Biochemist: The target is a putative transcriptional regulator.

Target sequence: MNVGKSIKVALAQKGMSQVELSKRMGFTHTWVSALANKKKASTATIEALATQFDMKVSEFIGLGED

Starting minibinder: STELIKNTMQDAILENVSDDSVLDAFSDAFVEIFLLAQKGESVTDKTVIKIIEKAIERLKKKGMLSEEIYQILMKKLKQLQ

Predicted structure:
Amino acid sequence: MNVGKSIKVALAQKGMSQVELSKRMGFTHTWVSALANKKKASTATIEALATQFDMKVSEFIGLGED
Amino acid sequence: STELIKNTMQDAILENVSDDSVLDAFSDAFVEIFLLAQKGESVTDKTVIKIIEKAIERLKKKGMLSEEIYQILMKKLKQLQ
Repeated sequence: MNVGKSIKVALAQKGMSQVELSKRMGFTHTWVSALANKKKASTATIEALATQFDMKVSEFIGLGED
Repeated sequence: STELIKNTMQDAILENVSDDSVLDAFSDAFVEIFLLAQKGESVTDKTVIKIIEKAIERLKKKGMLSEEIYQILMKKLKQLQ
């Protein structure tokens, strides 16, 4: 599981910037960048991120396993 | 504003905290705030401060924050009230 990689791959697939993700969630760009550099995250964070990318949790996690 | 409070505290946490378990606990607090806002209800400054304060206090009680970091974060949060 590499949540940071999942975020980076999901952003690329959806054509979304870290700035746009930050605006959607009400986070700073710095907080989003920190998440994008982590391998693990809480279940609540993973579920919220997967929702922003319109993905199932399993699909989102799978992006970071390649 | 609620955005100012969130932004100030997110930056302060990232300046002082590197432990993943601690960062995950704070991430839960910010996700909680996001989920409240997503319900379409107005989220007040007091609600945001209370959620962040509870996360700080919980981590301190568990021995997961040093006294120094606890005081830094609580001082920043108090300045936003």

Structural biologist: Every structure here, like every gain, loss or unchanged outcome, is computed rather than measured.

Biochemist: What does N7H+F34P+T47E+E53R do to the binder?

Structural biologist: Predicted affinity falls sharply. Binder position 34, in helix 2, loses its contact with target M25. H7 still meets target T28, and positions 47 and 53 make no lasting contact. Proline tends to disrupt helices, which makes it the likeliest culprit.

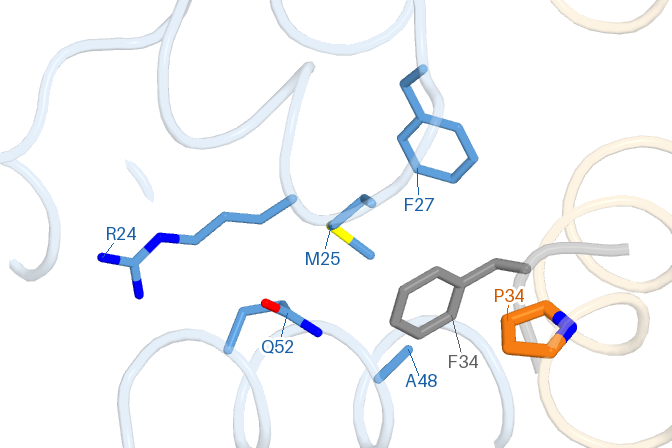
F34P near target M25, A48 and Q52, with the old side chain gray, the new one orange and target residues blue. Dashes in these pictures mark polar contacts in a single prediction; the discussion ignores those that don't recur across predictions.

Biochemist: And N7H+K62E?

Structural biologist: Predicted binding is about the same, so the starting design remains the incumbent. In helix 1, histidine rests against target T28 as asparagine does, while position 62 stays out of the interface. Binder K6 loses its hydrogen bond to the target G26 backbone, apparently at little cost.

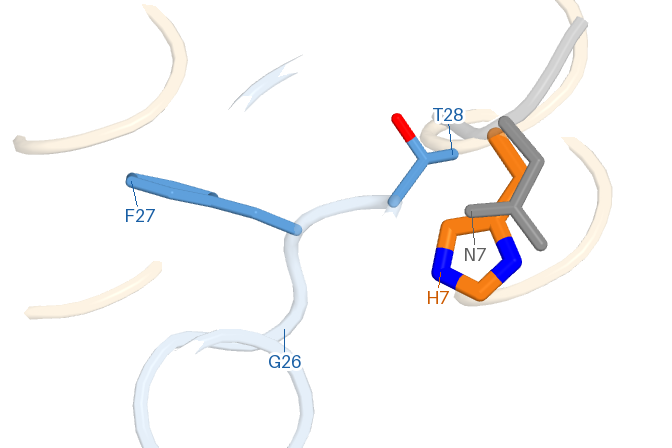
N7H beside target G26, F27 and T28.

Biochemist: What about E3R+Q10G+L14A+D20A?

Structural biologist: This variant is far less likely to bind, by the model, and has no reliable placement. It removes the side chains behind Q10's hydrogen bonds to target T28, L14's packing around target W31 and D20's salt bridge to target K38. Their individual costs cannot be separated.

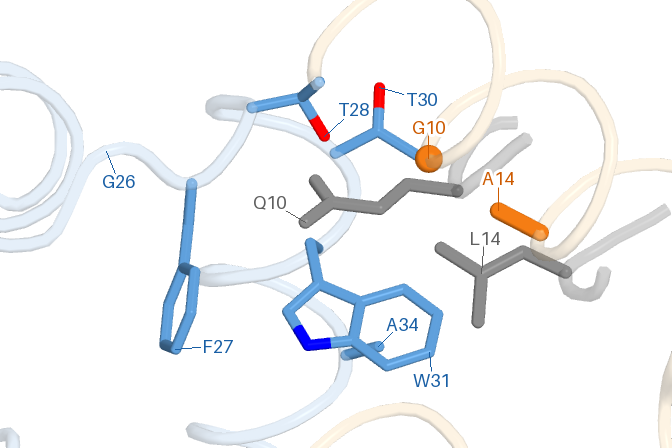
Q10G+L14A with target T28, T30 and W31.

Biochemist: How does K6Y+Q10N+L14M+F34M fare?

Structural biologist: Predicted binding is much weaker. The shorter N10 still bonds to the backbone of target T28 but misses its side chain. Y6 lacks the bond to target G26, and M14 loses target T30, though M34 keeps target M25. Several small losses may add up.

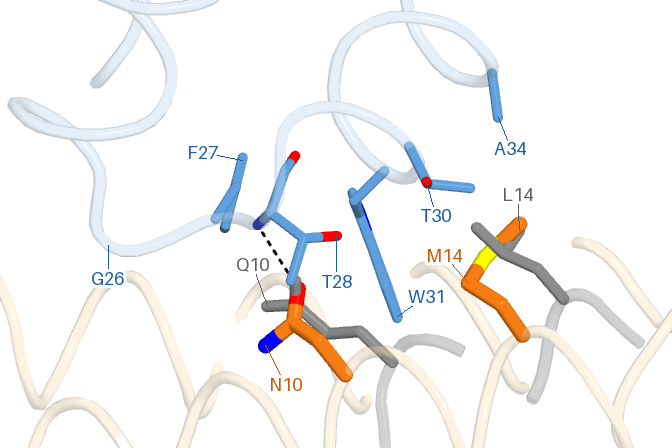
Q10N+L14M with target T28, T30, W31 and A34.

Biochemist: What happens with L14Y+V31K?

Structural biologist: Predicted affinity drops steeply, and no dependable pose emerges. Binder V31 sits against target A44, T45 and A48, where a long, charged lysine may fit poorly. Tyrosine might also crowd target W31.

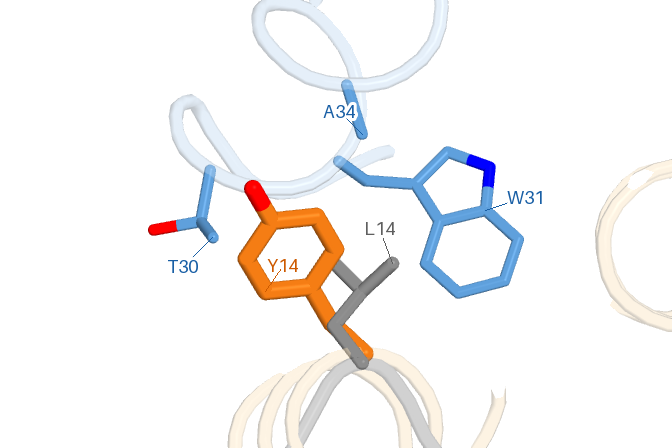
L14Y near target T30, W31 and A34.

Biochemist: And N7L+D11H+V31L+F34V?

Structural biologist: These replacements are predicted to weaken binding greatly. L31 adds contact with target F27, but V34 only grazes target M25. Binder S27 switches its hydrogen bond from target T45 to target W31, suggesting that helix 2 sits differently.

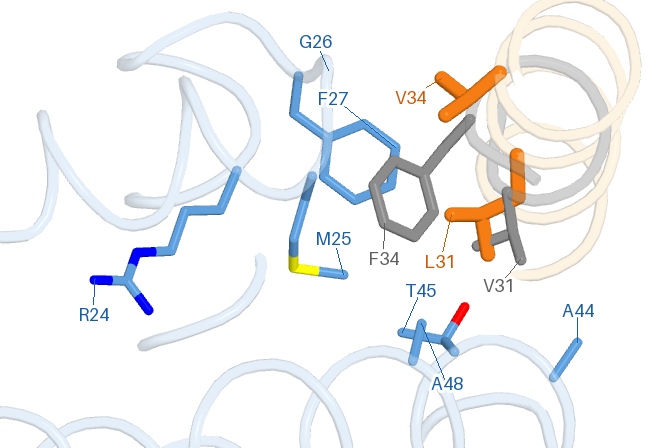
V31L+F34V with target M25, F27, A44, T45 and A48.

Biochemist: What comes of F26W+F30M?

Structural biologist: Predicted binding is far weaker. Binder F30, in helix 2, lies against target F27 and W31, whereas methionine reaches only the former. W26 keeps contact with target W31, but binder I13 loses it. This aromatic patch may prefer a ring at position 30, or the bulkier W26 may disturb the fit.

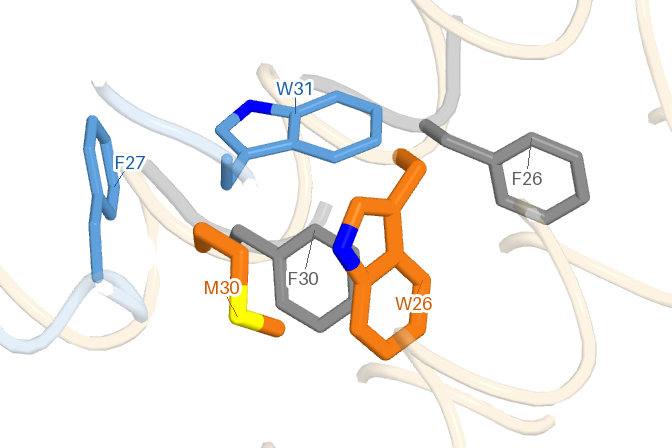
F26W+F30M beside target F27 and W31.

Biochemist: How about E3Q+V31A?

Structural biologist: Predicted affinity rises, and this becomes the incumbent. Q3 forms a hydrogen bond to the target G26 backbone. A31 keeps only target A44 among valine's partners, while binder F34 now reaches target T51 and Q52. A smaller side chain may let helix 2 settle closer, though either replacement could be responsible.

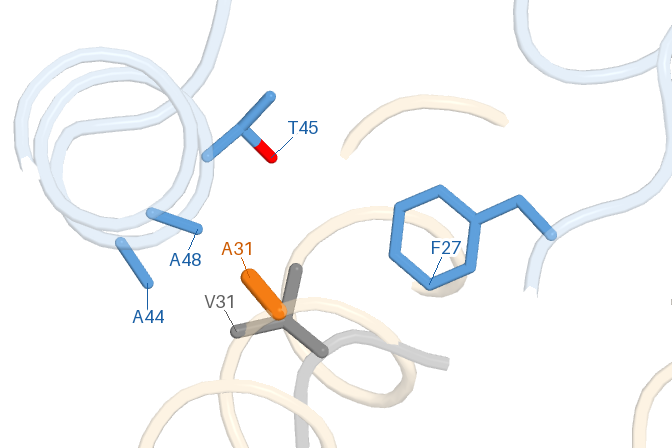
V31A facing target A44, T45 and A48.

Biochemist: What does S27T+F34H do on that background?

Structural biologist: It makes binding much less likely, by the model. T27 bonds to target W31 instead of target T45. H34 hydrogen-bonds to target Q52 and the backbone of target R24 and M25, but gives up packing against target A48 and T51. The new polar contacts apparently do not repay what is lost.

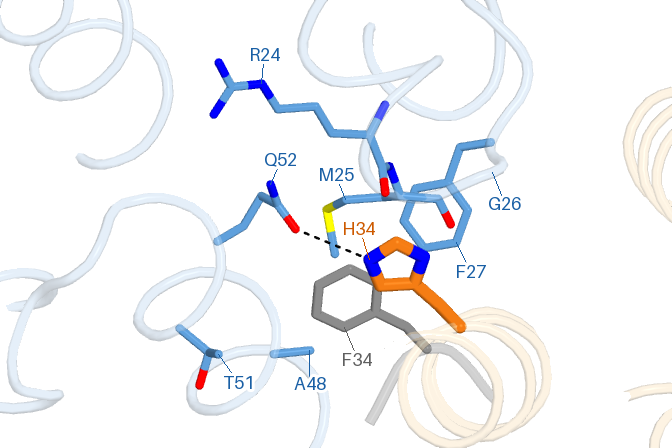
F34H among target R24, M25, A48, T51 and Q52.

Biochemist: And K6T+Q10E+F26W+Q38Y?

Structural biologist: Predicted affinity falls a long way. The contacts do not explain it: T6 and E10 preserve the hydrogen bonds to the target loop, while W26 and Y38 make fuller contact with target W31 and T51, respectively.

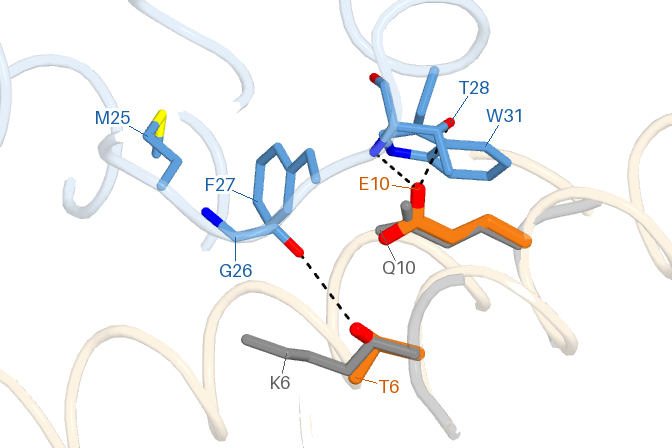
K6T+Q10E along target G26, F27, T28 and W31.

Biochemist: What follows from L14P+F26M+D28A+F34V?

Structural biologist: Much weaker predicted binding. A28 cannot make aspartate's hydrogen bond to target S42, and V34 trades phenylalanine's broad contact for target F27 alone. Binder S27 also loses its bond to target T45. P14 keeps its partners but may strain helix 1.

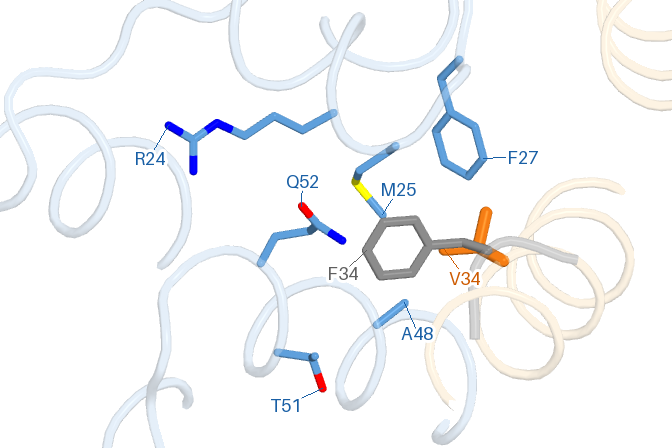
F34V near target M25, F27, T51 and Q52.

Biochemist: How does K6V+N7H+L23I+K78N compare?

Structural biologist: It is predicted to strengthen binding and takes over as incumbent. V6 exchanges a hydrogen bond to target G26 for nonpolar contact with target F27. H7 bonds to the backbone of both, while binder Q3 lets go of the loop. I23 merely brushes target W31, and N78 has no stable contact. Since N7H+K62E is neutral, histidine may need the right neighbours to help.

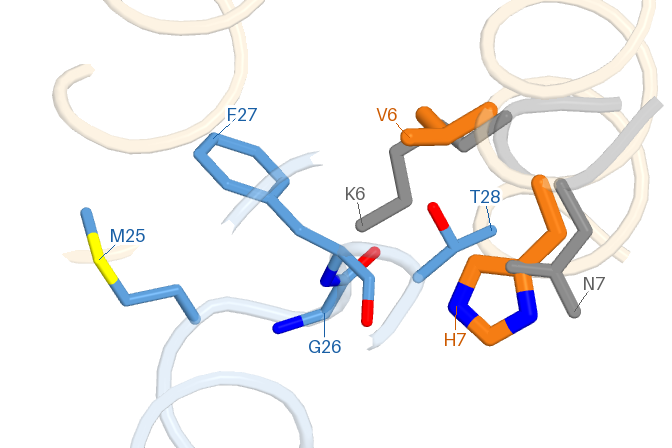
K6V+N7H beside target G26, F27 and T28.

Biochemist: What about A31V+F34A+L35N+E53R?

Structural biologist: Predicted affinity holds roughly level, so the incumbent stays. Binder positions 34 and 35 give up most of their contact with the target helix around A48 and T51. However, V31 regains target T45 and A48, and binder I23 and F26 close against target W31. Those gains may compensate, so F34 is not indispensable in every setting.

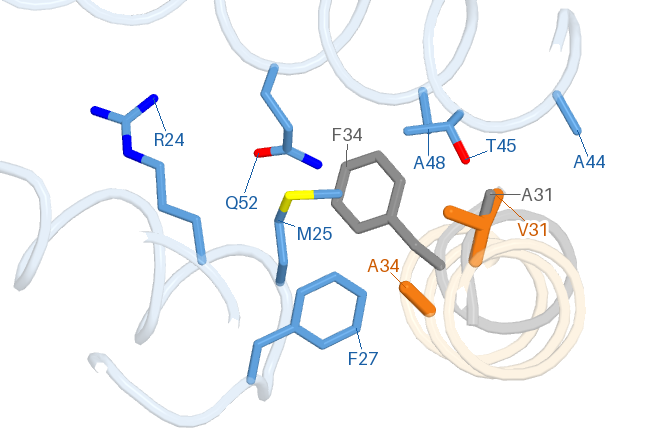
A31V+F34A with target F27, A44, T45 and A48.

Biochemist: And H7L+Q10M+D11S+F30S?

Structural biologist: By the model, this variant is far less likely to bind. L7 and M10 still touch the target loop, but their nonpolar side chains lose the hydrogen bonds to its backbone. S30 loses target W31, and binder D20 and S27 lose their links to target K38 and T45. The damage probably has several sources.

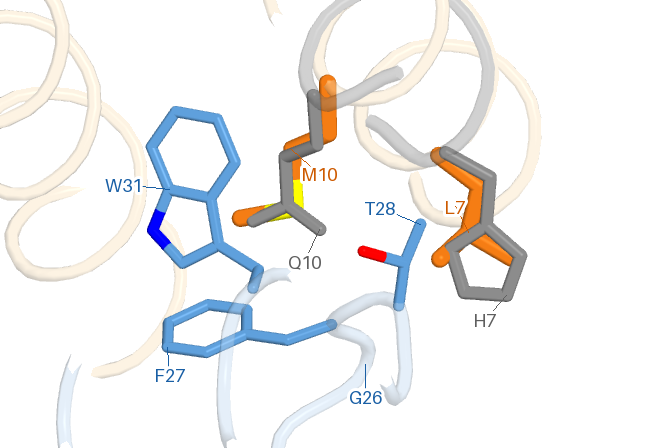
H7L+Q10M along target G26, F27, T28 and W31.

Biochemist: What does S27T+F34H do to the present incumbent?

Structural biologist: Predicted affinity again falls sharply. T27 redirects its hydrogen bond to target W31, and H34 bonds to target M25 and Q52. As before, binder A31 and L35 lose target A44 and E47, respectively, suggesting that this pair loosens helix 2's fit.

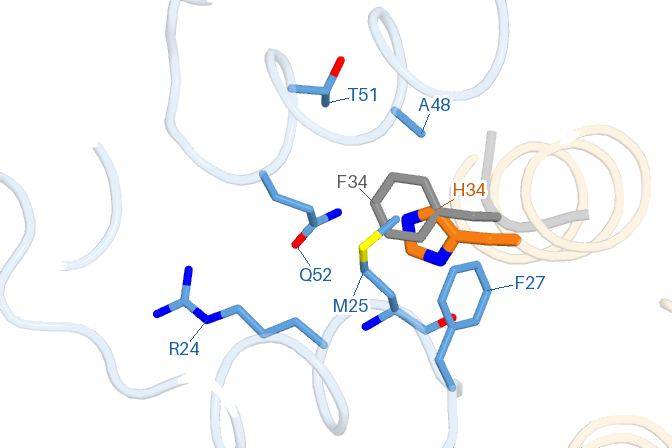
F34H near target M25, A48 and Q52.

Biochemist: How does V6L+I13L+L14M+F34V turn out?

Structural biologist: Predicted binding is weaker. The helix 1 replacements all keep their partners, but V34 loses target M25, T51 and Q52, touching only target F27 and A48. That smaller footprint is a plausible cause, though it is not isolated.

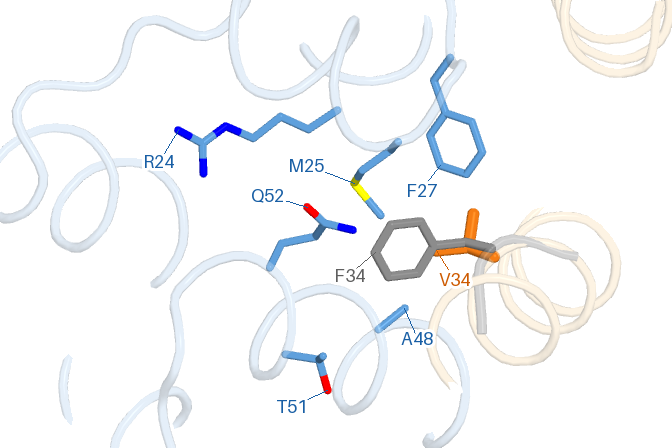
F34V with target M25, F27, A48 and T51.

Biochemist: And H7F+D11V+D24P+D28R?

Structural biologist: This is predicted to weaken binding severely, with no trustworthy pose. It removes the side chains that hydrogen-bond to the target G26 and F27 backbone, pair with target K38 and bond to target S42. Proline may also distort helix 2.

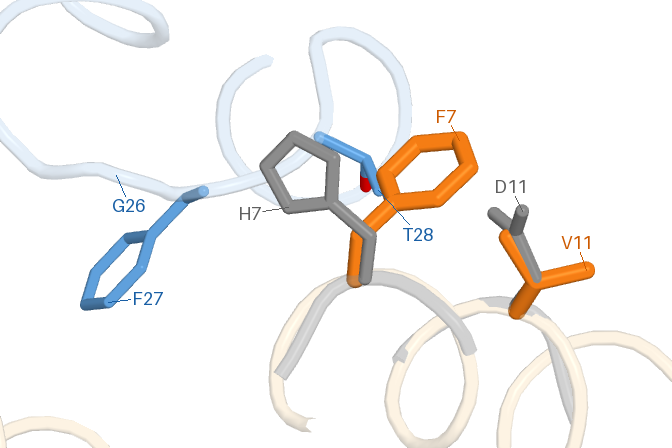
H7F+D11V laid onto the earlier design's pose, beside target G26, F27 and T28.

Biochemist: Which design is best overall?

Structural biologist: The one carrying E3Q+K6V+N7H+L23I+V31A+K78N. Its predicted binding is far stronger than the starting design's, and its interface is modelled with confidence.

Final sequence: STQLIVHTMQDAILENVSDDSVIDAFSDAFAEIFLLAQKGESVTDKTVIKIIEKAIERLKKKGMLSEEIYQILMKKLNQLQ

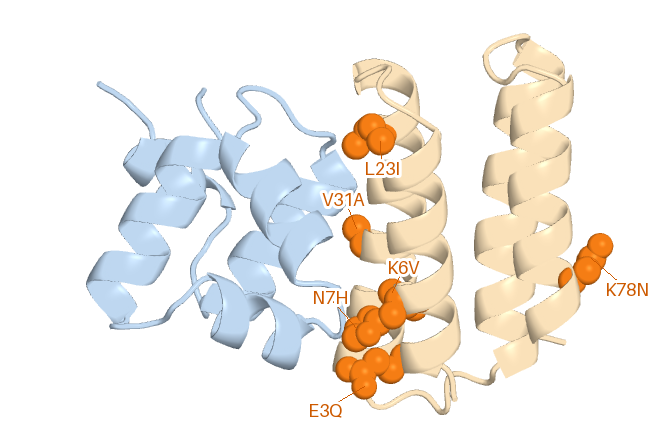
The whole final complex, with the target pale blue, the binder pale orange and side chains that differ from the start as orange spheres.

Biochemist: So what does this target want from a binder?

Structural biologist: On helix 1, the predictions favor polar side chains, H7 and Q10, that hydrogen-bond to the target backbone from G26 to T28. They also favor nonpolar cover for target F27 and W31, supplied by binder V6, I13, L14 and the aromatic F30.

On helix 2, they favor acidic D20 and D24 opposite target K38, with S27 and D28 hydrogen-bonding to target T45 and S42. A small A31 beside the large, nonpolar F34 and L35 fits the target helix from A44 to Q52, although valine at 31 with alanine at 34 and asparagine at 35 does about as well.

They disfavor variants that put proline in the interface helices, lysine or leucine at 31 or tryptophan at 26, and those that replace Q10 or F30 or carry S27T+F34H. Every variant combines replacements, so these preferences for single positions remain inferences.